Side-chain replacements in a minibinder against a resolvase domain-containing protein

A methionine on a largely hydrophobic helical face marked the centre of the binding site on the target, a resolvase domain-containing protein from Enterobacteriaceae. The starting design, a 72-residue minibinder, laid two helices against this face. All structures and outcomes described here came from computational prediction, and none was measured.

Target sequence: MNVRIYCRASTEGQHADRALTSLREFSKLKGWQIAGEYIENASGAKLERIELMRLLSEAQPGDLLLVEAIDRLSRLEHSAWVELKDTLNRKGLIIVSMDLPTSWQMVEMAGNDLTSGILRAVNAMLIDILATMARQDYETRRKRPTARHRAG

Starting binder sequence: NDDDDDEEEKARLRRKALKRLIKAAQRLIKANRKVQAAKKAGDEVSEEDEKKLKKARKRALKRARRLQEVMQ

Modelled complex:
């Protein structure tokens, strides 16, 4: 299995070093060969996803896209997230997140039987929901809702 | 404070349902691996392992439905 590690640098850079070390160690434990390391610069408000685009251009079918957590991919607006998922599907890339055990436990699962289909559907749903929750958390932190009162 | 309590409770329910589905899916993966290993070896799948697999599938689907409900 070839793995492509994607992580985002903090403004200080120290977080990126710890993330990269953790992702490398995880890959070794799983016996995955590291085909590329992609460290995104997070220093500007306009996050340029240059490294993610480079990853997508270099990846081969069956490659793993390995991240620490889904939120490293999912600060995208909903339509951009949908487009990213479409691109990953077309290229045959598999999202693996260290904080989502099902994503790495299912990596070599083969088969067209009922159980395999259920697990693939559940894993896809888990990834989508984690991305949705991360986006909502990001939007909430940027500003408080102005109308928070709700009838009980 | 009532709005904050409602949003905190909703967030708590979502995280709880998420963790429960992850656990159910992990159990389903484990049960499936055992059945698939027996099939790959050309062995009969035991009645106990078939029952565990069926139960794990049902539980995972139940937890998935619950998670969808709390995300609405």
């Amino acid at each position: 299995m070839n793995v492509r590690i994607y992580c985002r640098a903090s403004t200080e850079g120290q977080h990126a070093d710890r993330a990269l070390t953790s992702l490398r160690e995880f890959s070794k434990l799983k016996g995955w060969q590291i085909a590329g390391e992609y460290i995104e610069n997070a220093s500007g408000a306009k996050l340029e996803r240059i490294e993610l685009m480079r990853l997508l251009s270099e990846a081969q079918p069956g490659d793993l896209l390995l991240v620490e957590a889904i939120d490293r991919l999912s600060r995208l607006e909903h339509s951009a997230w949908v487009e990213l998922k479409d691109t990953l599907n077309r290229k045959g890339l598999i999202i693996v997140s260290m904080d989502l055990p099902t994503s790495w436990q299912m990596v070599e699962m083969a088969g067209n039987d009922l159980t395999s289909g259920i697990l693939r559907a559940v894993n896809a749903m888990l990834i989508d929901i984690l991305a949705t929750m991360a986006r909502q958390d990001y939007e909430t932190r940027r500003k408080r809702p102005t109308a928070r009162h709700r009838a009980g | 404070n009532d709005d904050d309590d409602d949003e905190e409770e909703k967030a708590r329910l979502r995280r709880k349902a998420l963790k429960r589905l992850i656990k159910a899916a992990q159990r389903l993966i484990k049960a499936n691996r055992k059945v698939q290993a027996a099939k790959k070896a050309g062995d009969e799948v035991s009645e106990e392992d078939e029952k565990k697999l069926k139960k794990a599938r049902k539980r995972a689907l139940k937890r998935a439905r619950r998670l969808q409900e709390v995300m609405q």

The methionine, target M125, lay in a nonpolar strip running from L114 and I118 to L130 and M133, with polar and charged residues toward either end. Below, residues numbered 100 or higher belong to the target and all others to the binder. Each candidate carried one replacement and was compared with the running best, initially the starting design.

(1) In the binder's second helix, R57K greatly decreased the predicted affinity for the target. The arginine had lain against target L114, T115 and I118 and formed a hydrogen bond with T115. With lysine, the complex could not be modelled reliably. Because lysine retains the positive charge, the result suggested a need for arginine's reach or its flat, hydrogen-bonding guanidinium group.

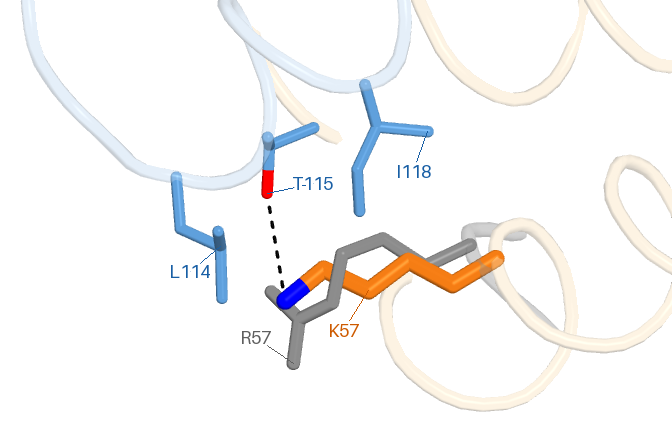
R57K near target L114, T115 and I118, with the old side chain in gray, the new one in orange and target residues in blue. Only one of the repeated predictions is pictured each time, with dashes for its possible hydrogen bonds; some don't hold up in repeat predictions, and the text doesn't count them.

(2) The N32E variant, altered in the first helix, was predicted to perform worse than the running best. Asparagine had rested on target T115. Glutamate kept that contact, added a hydrogen bond to it and reached M109, but also brought a negative charge close to D113. Binder I29 traded M106 for M109, while Q26 stopped packing against P101 and R57 against T115. Charge repulsion and the disturbed packing may have outweighed the gains.

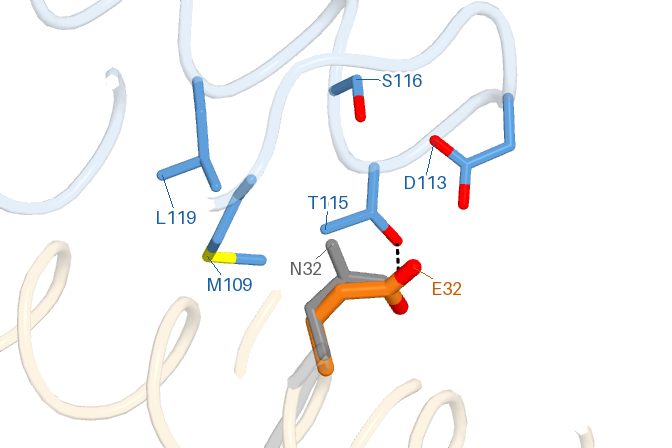
N32E with target M109, D113, T115, S116 and L119.

(3) L18G rendered the binder far less potent in the prediction. This first-helix leucine had packed against target L130, and the glycine variant yielded no dependable binding arrangement. Glycine both removes the nonpolar side chain and tends to destabilize helices, and either effect could have contributed.

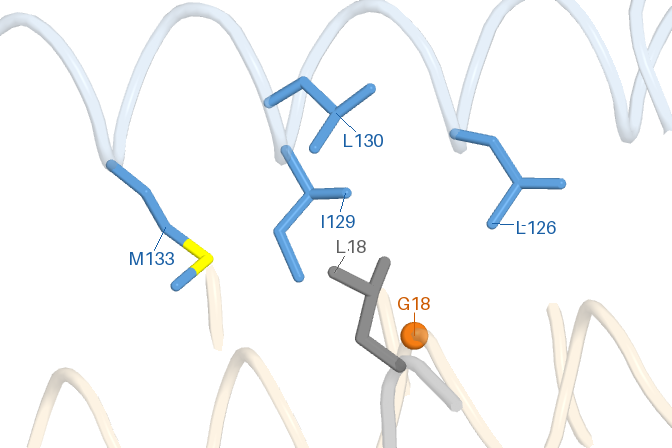
L18G with target L126, I129, L130 and M133.

(4) D4Y seemed not to matter for predicted binding. Near the binder's N terminus, the aspartate had formed salt bridges with target R144 and R148, whereas tyrosine lay against R148. Exposed ion pairs at the edge of an interface often contribute little, or the ring may have compensated for their loss. The starting design remained the running best.

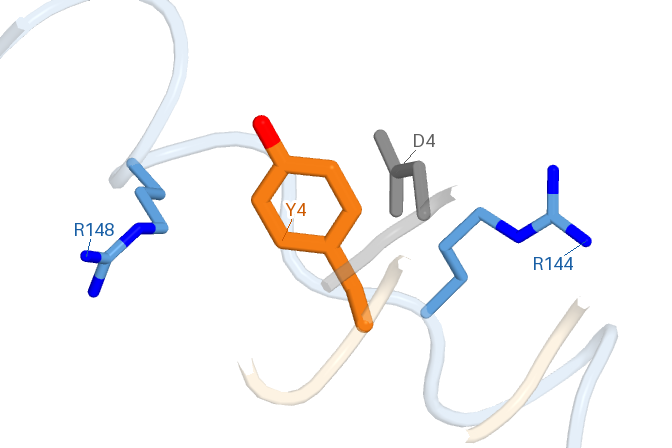
D4Y with target R144 and R148.

(5) Within the binder's first helix, Q26N decreased the computed affinity. Glutamine had packed against target P101, but asparagine, shorter by one methylene, only grazed P101, T102 and Q105. Nearby, I29 lost M106 and R33 lost its hydrogen bond to the Q105 backbone, and R57 no longer packed against T115. The amide apparently needed the longer side chain to fit this edge of the site.

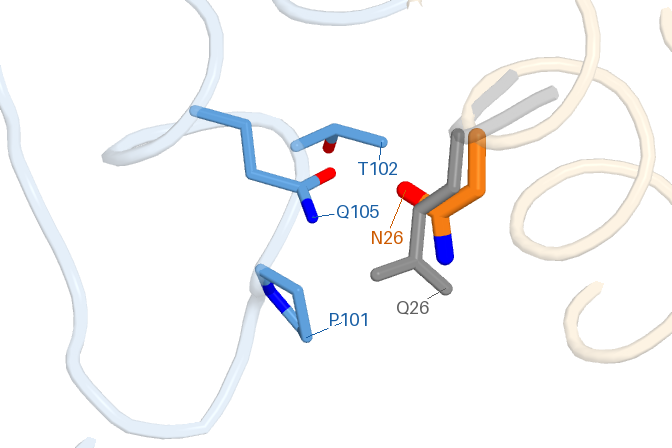
Q26N with target P101, T102 and Q105.

(6) Against the target, the R14H variant was predicted to do worse than the running best. The first-helix arginine had made only glancing contact with target M133 and Q136, and histidine brushed M133 alone. So small a change in contacts did not explain the result well, although histidine's shorter reach and lower helix propensity were possible factors.

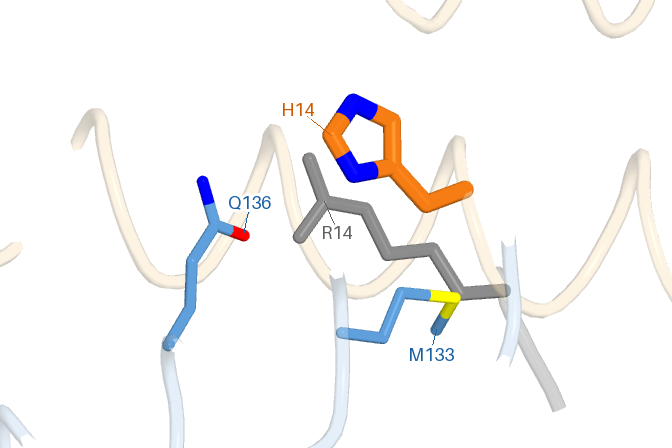
R14H with target M133 and Q136.

(7) A25I was expected to leave the binder much less potent than the running best. The alanine, in the first helix, had faced target T102, L119 and V122 while scarcely touching them. Isoleucine gave no credible model of the complex. Although the surroundings were largely nonpolar, there was probably too little room for a bulky, branched side chain, so light contact need not have meant a cavity to fill.

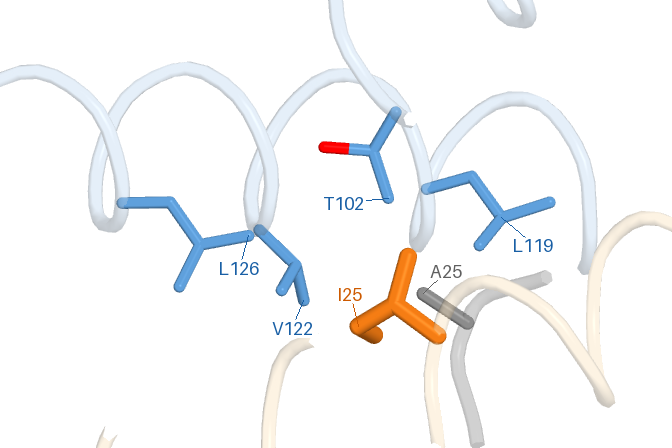
A25I with target T102, L119, V122 and L126.

(8) R57S appeared to hurt predicted binding severely. The arginine's packing against target L114, T115 and I118 and its hydrogen bond to T115 gave way to a complex with no well-defined arrangement. Serine can form hydrogen bonds, but was presumably too short to reach T115 or cover the neighbouring nonpolar side chains.

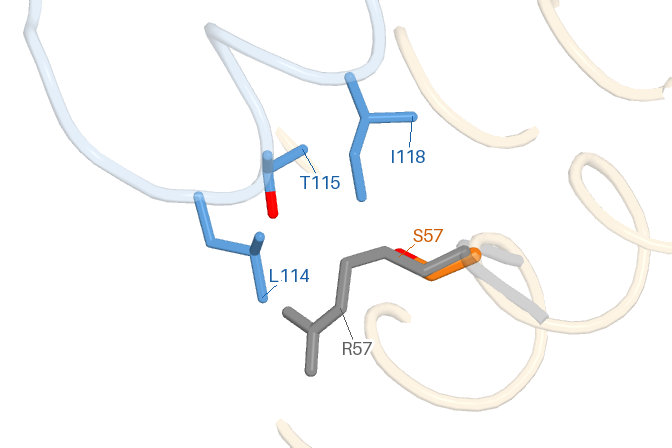
R57S overlaid on the pose of the earlier design, with target L114, T115 and I118.

(9) The L18E change sharply lowered the binder's modelled affinity. Leucine had contacted target L130, whereas with glutamate the binder could not be placed with confidence. Glutamate is close to leucine in size and suits helices, but burying its charge among nonpolar residues would be costly. Together with the glycine result, this pointed to a need for hydrophobic packing at position 18.

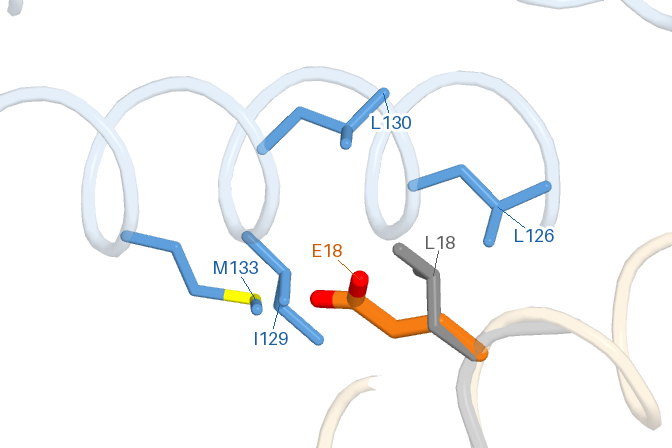
L18E overlaid on the pose of the earlier design, with target L126, I129, L130 and M133.

(10) The A11R variant was predicted to perform better than the running best. Alanine at this early position in the first helix had made no consistent contact with the target, whereas arginine reached D137 and formed a salt bridge. The gain plausibly came from placing a long, positive side chain opposite an acidic residue just beyond the nonpolar strip. A11R was carried forward into the running best.

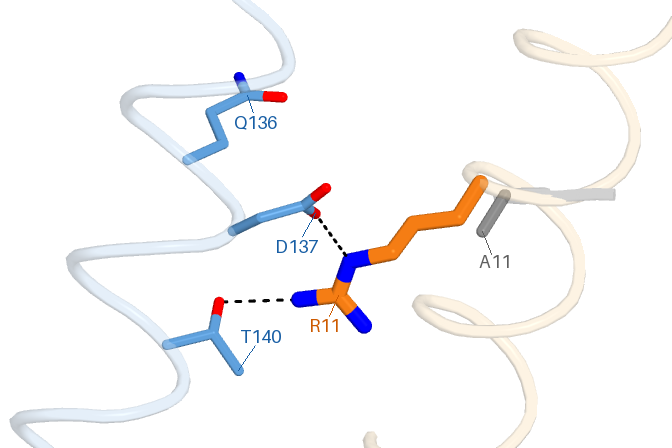
A11R with target Q136, D137 and T140.

(11) R15N made the binder less potent by prediction. In the running best, R15 lay one helical turn from R11, packed against target M133 and also paired with D137. Asparagine lost the salt bridge and only skimmed M133, and binder M71 lost its own contact with that methionine. Arginine probably suited this boundary because it offered an aliphatic stem to M133 and a charged tip to D137.

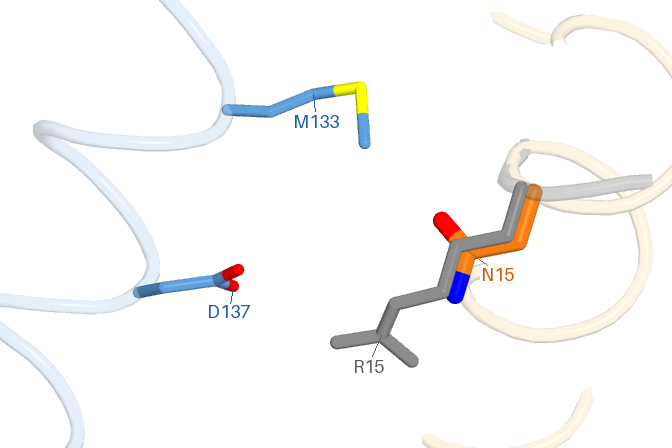
R15N with target M133 and D137.

(12) N32E, now on the A11R background, again seemed to hurt predicted binding. Where asparagine had contacted target T115, glutamate touched both T115 and M109, this time without the hydrogen bond, and again approached D113. Binder L18 gained L126 and I29 gained M109, while R57 ceased to pack against T115. The proximity of like charges and the disturbance of R57 recurred on both backgrounds, making them the likeliest causes.

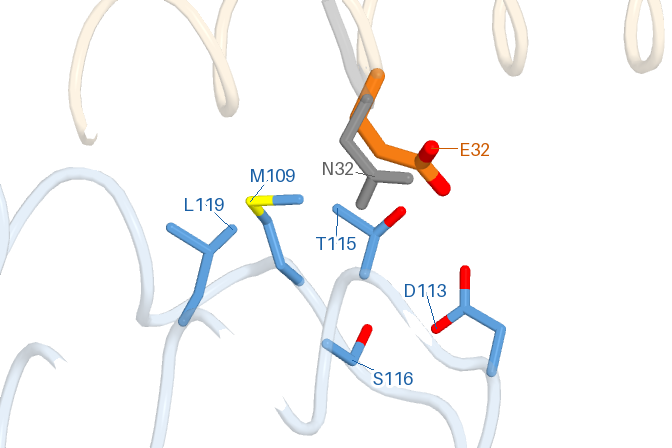
N32E on the A11R background, with target M109, D113, T115, S116 and L119.

(13) Within the binder's first helix, L21T greatly increased the predicted affinity. Leucine had packed against target V122 and L126 in the running best, and threonine retained only L126. The contacts alone did not account for the gain. One possibility was that the smaller side chain let the helices settle more comfortably against the middle of the strip. L21T joined A11R in the running best.

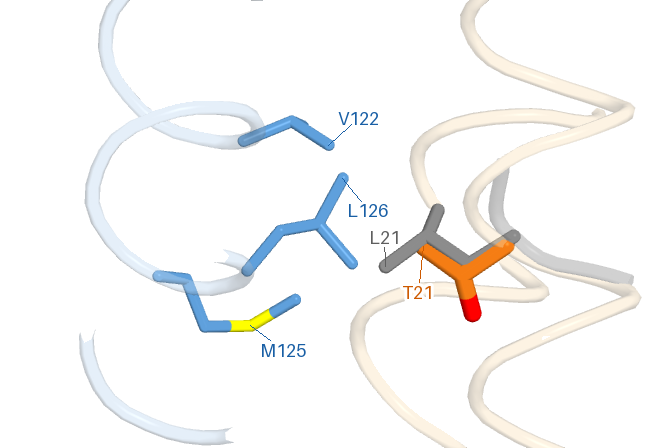
L21T with target V122, M125 and L126.

(14) The A64Y variant was predicted to perform far worse than the running best. Alanine in the second helix had sat against target M125. Tyrosine contacted both M125 and V122, but binder L18, on the other helix, lost its contact with M133. The ring may have acted as a wedge in a closely fitted region, adding local contact at the expense of the overall fit.

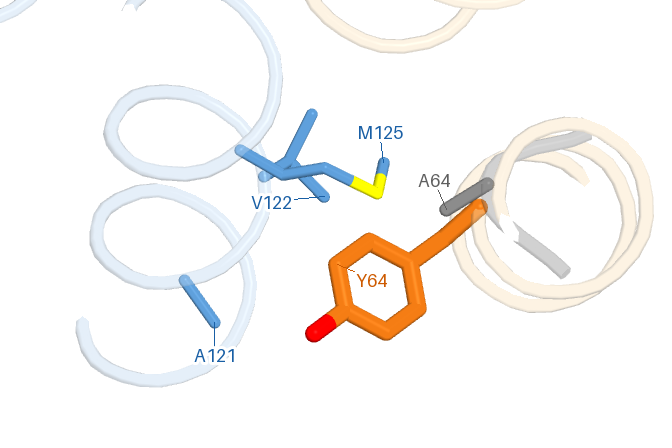
A64Y with target A121, V122 and M125.

(15) R57I was expected to render the binder less potent than the running best. Unlike arginine, isoleucine made only marginal contact with target T115 and I118, missed L114 and offered no side-chain hydrogen bond. Binder L61 lost I118 and R15 lost its salt bridge with D137, although R33 gained one with E108. Hydrophobic character evidently could not substitute for arginine's length and polar tip.

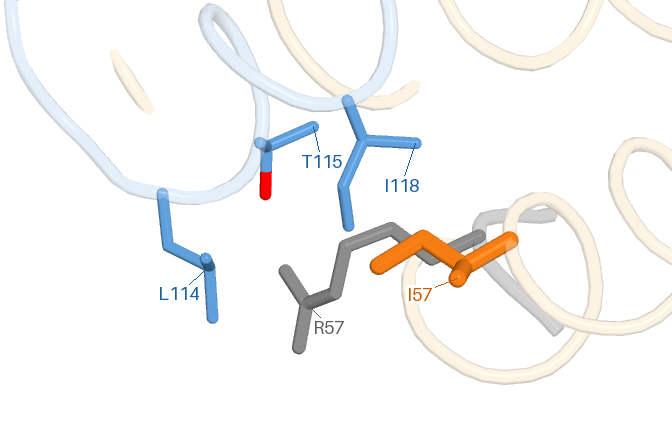
R57I with target L114, T115 and I118.

(16) R57H appeared to harm predicted binding greatly. Histidine preserved arginine's packing against target L114 and I118 but lost both the packing and the hydrogen bond at T115, while binder I29 picked up M109. Considered with lysine, serine and isoleucine, this suggested that the position depended on covering the nonpolar pair and engaging T115 at once. The contacts did not explain why the penalty was milder for isoleucine.

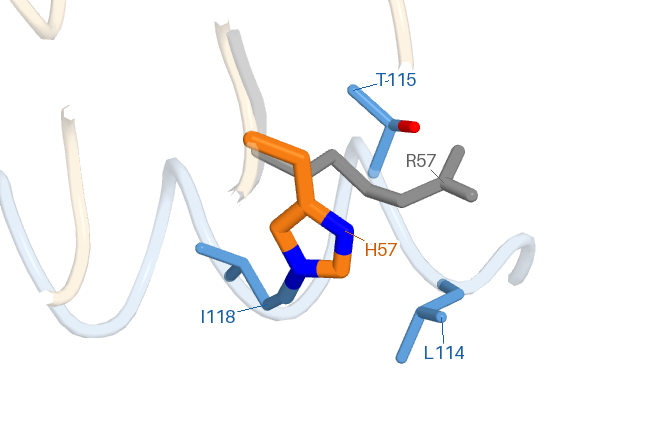
R57H with target L114, T115 and I118.

(17) The I29V change in the first helix strongly decreased the computed affinity. Isoleucine had packed against target T102, Q105, M106 and L119. Valine kept L119 and touched M109 but lost the others. The hydrogen bond from binder Q26 to Q105 and the salt bridge from R15 to D137 also disappeared. Removing a single carbon apparently underfilled this pocket and may have shifted the whole helix.

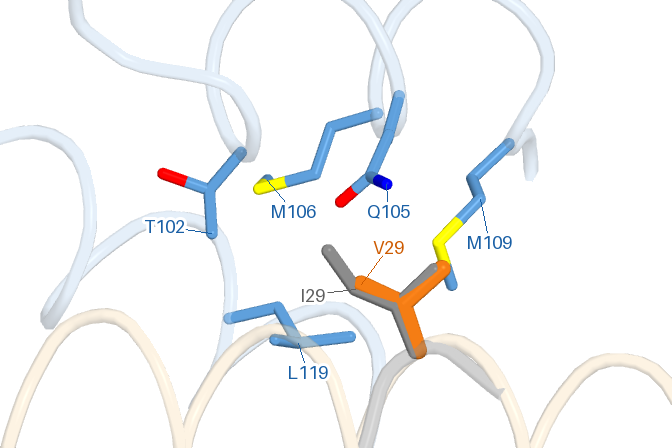
I29V with target T102, Q105, M106, M109 and L119.

(18) Against the target, the I22M variant was predicted to fare worse than the running best. The first-helix isoleucine had bridged target L100 and L126, whereas methionine contacted L100 alone, and binder L18 lost M133. Both side chains are nonpolar, so the difference was probably one of shape, with the compact, branched isoleucine fitting between the leucines better than a flexible, linear chain.

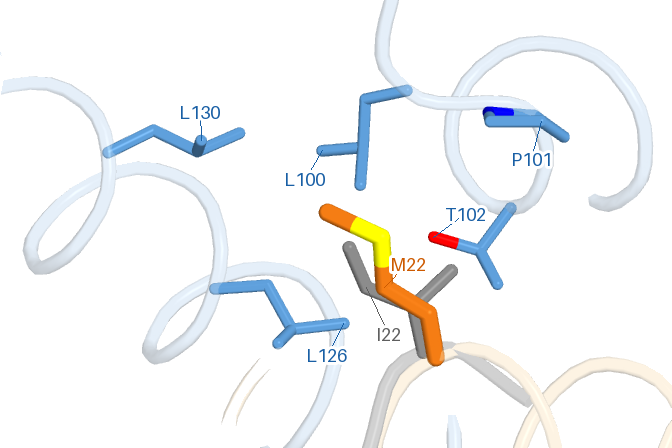
I22M with target L100, P101, T102, L126 and L130.

(19) Q26I left the binder less potent in the prediction. In the running best, glutamine packed against target P101 and formed a hydrogen bond with Q105. Isoleucine touched both residues but could not supply that bond. Since the shorter asparagine had also been unfavourable, the position seemed to require both glutamine's length and its polar amide.

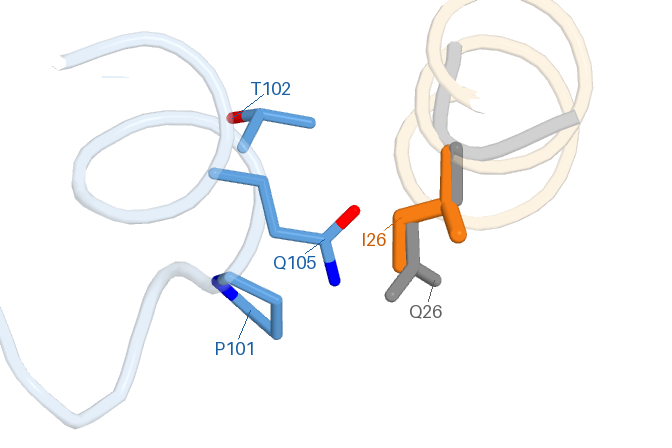
Q26I with target P101, T102 and Q105.

The best design overall was candidate 13, which carried A11R and L21T. It was predicted to bind far better than the starting design, and its interface was modelled with confidence. In that model, R15 paired with target D137 and R14 formed a hydrogen bond with Q136. The salt bridge first seen for R11 was not among the consistent contacts, which left the lasting role of that residue uncertain.

Final binder sequence: NDDDDDEEEKRRLRRKALKRTIKAAQRLIKANRKVQAAKKAGDEVSEEDEKKLKKARKRALKRARRLQEVMQ

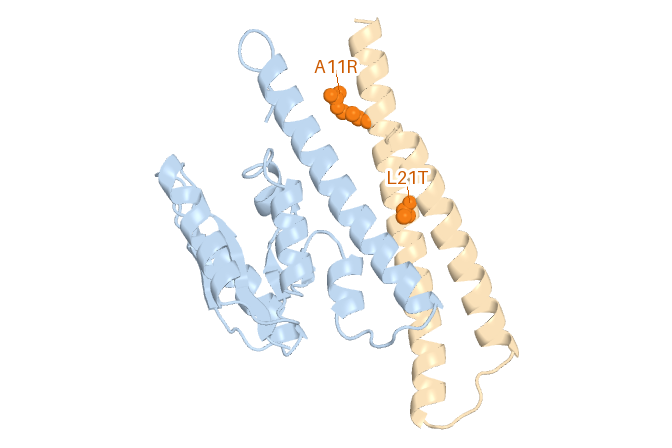
The whole final complex, with the target in pale blue, the binder in pale orange and the side chains that differ from the starting design as orange spheres.

Taken together, the predictions favoured closely fitted nonpolar side chains along the binder's first helix: leucine at 18 against target L130 and M133, isoleucine at 22 between L100 and L126, and isoleucine at 29 against T102, Q105, M106 and L119. In the middle of the interface they favoured small residues, namely threonine at 21 and alanine at 25 and 64. Binder L28, L61, L67, Q68 and M71 also packed against the strip but were not varied.

At the margins, the predictions favoured long polar side chains: arginine at 57 for target L114, T115 and I118, glutamine at 26 for P101 and Q105, and arginines at 11, 14 and 15 toward Q136 and D137. Position 4 tolerated the loss of its salt bridges. The predictions argued against added bulk at 25 or 64, glycine or a negative charge at 18, an acidic residue at 32 beside target D113, and even conservative replacements at 22, 26, 29 and 57.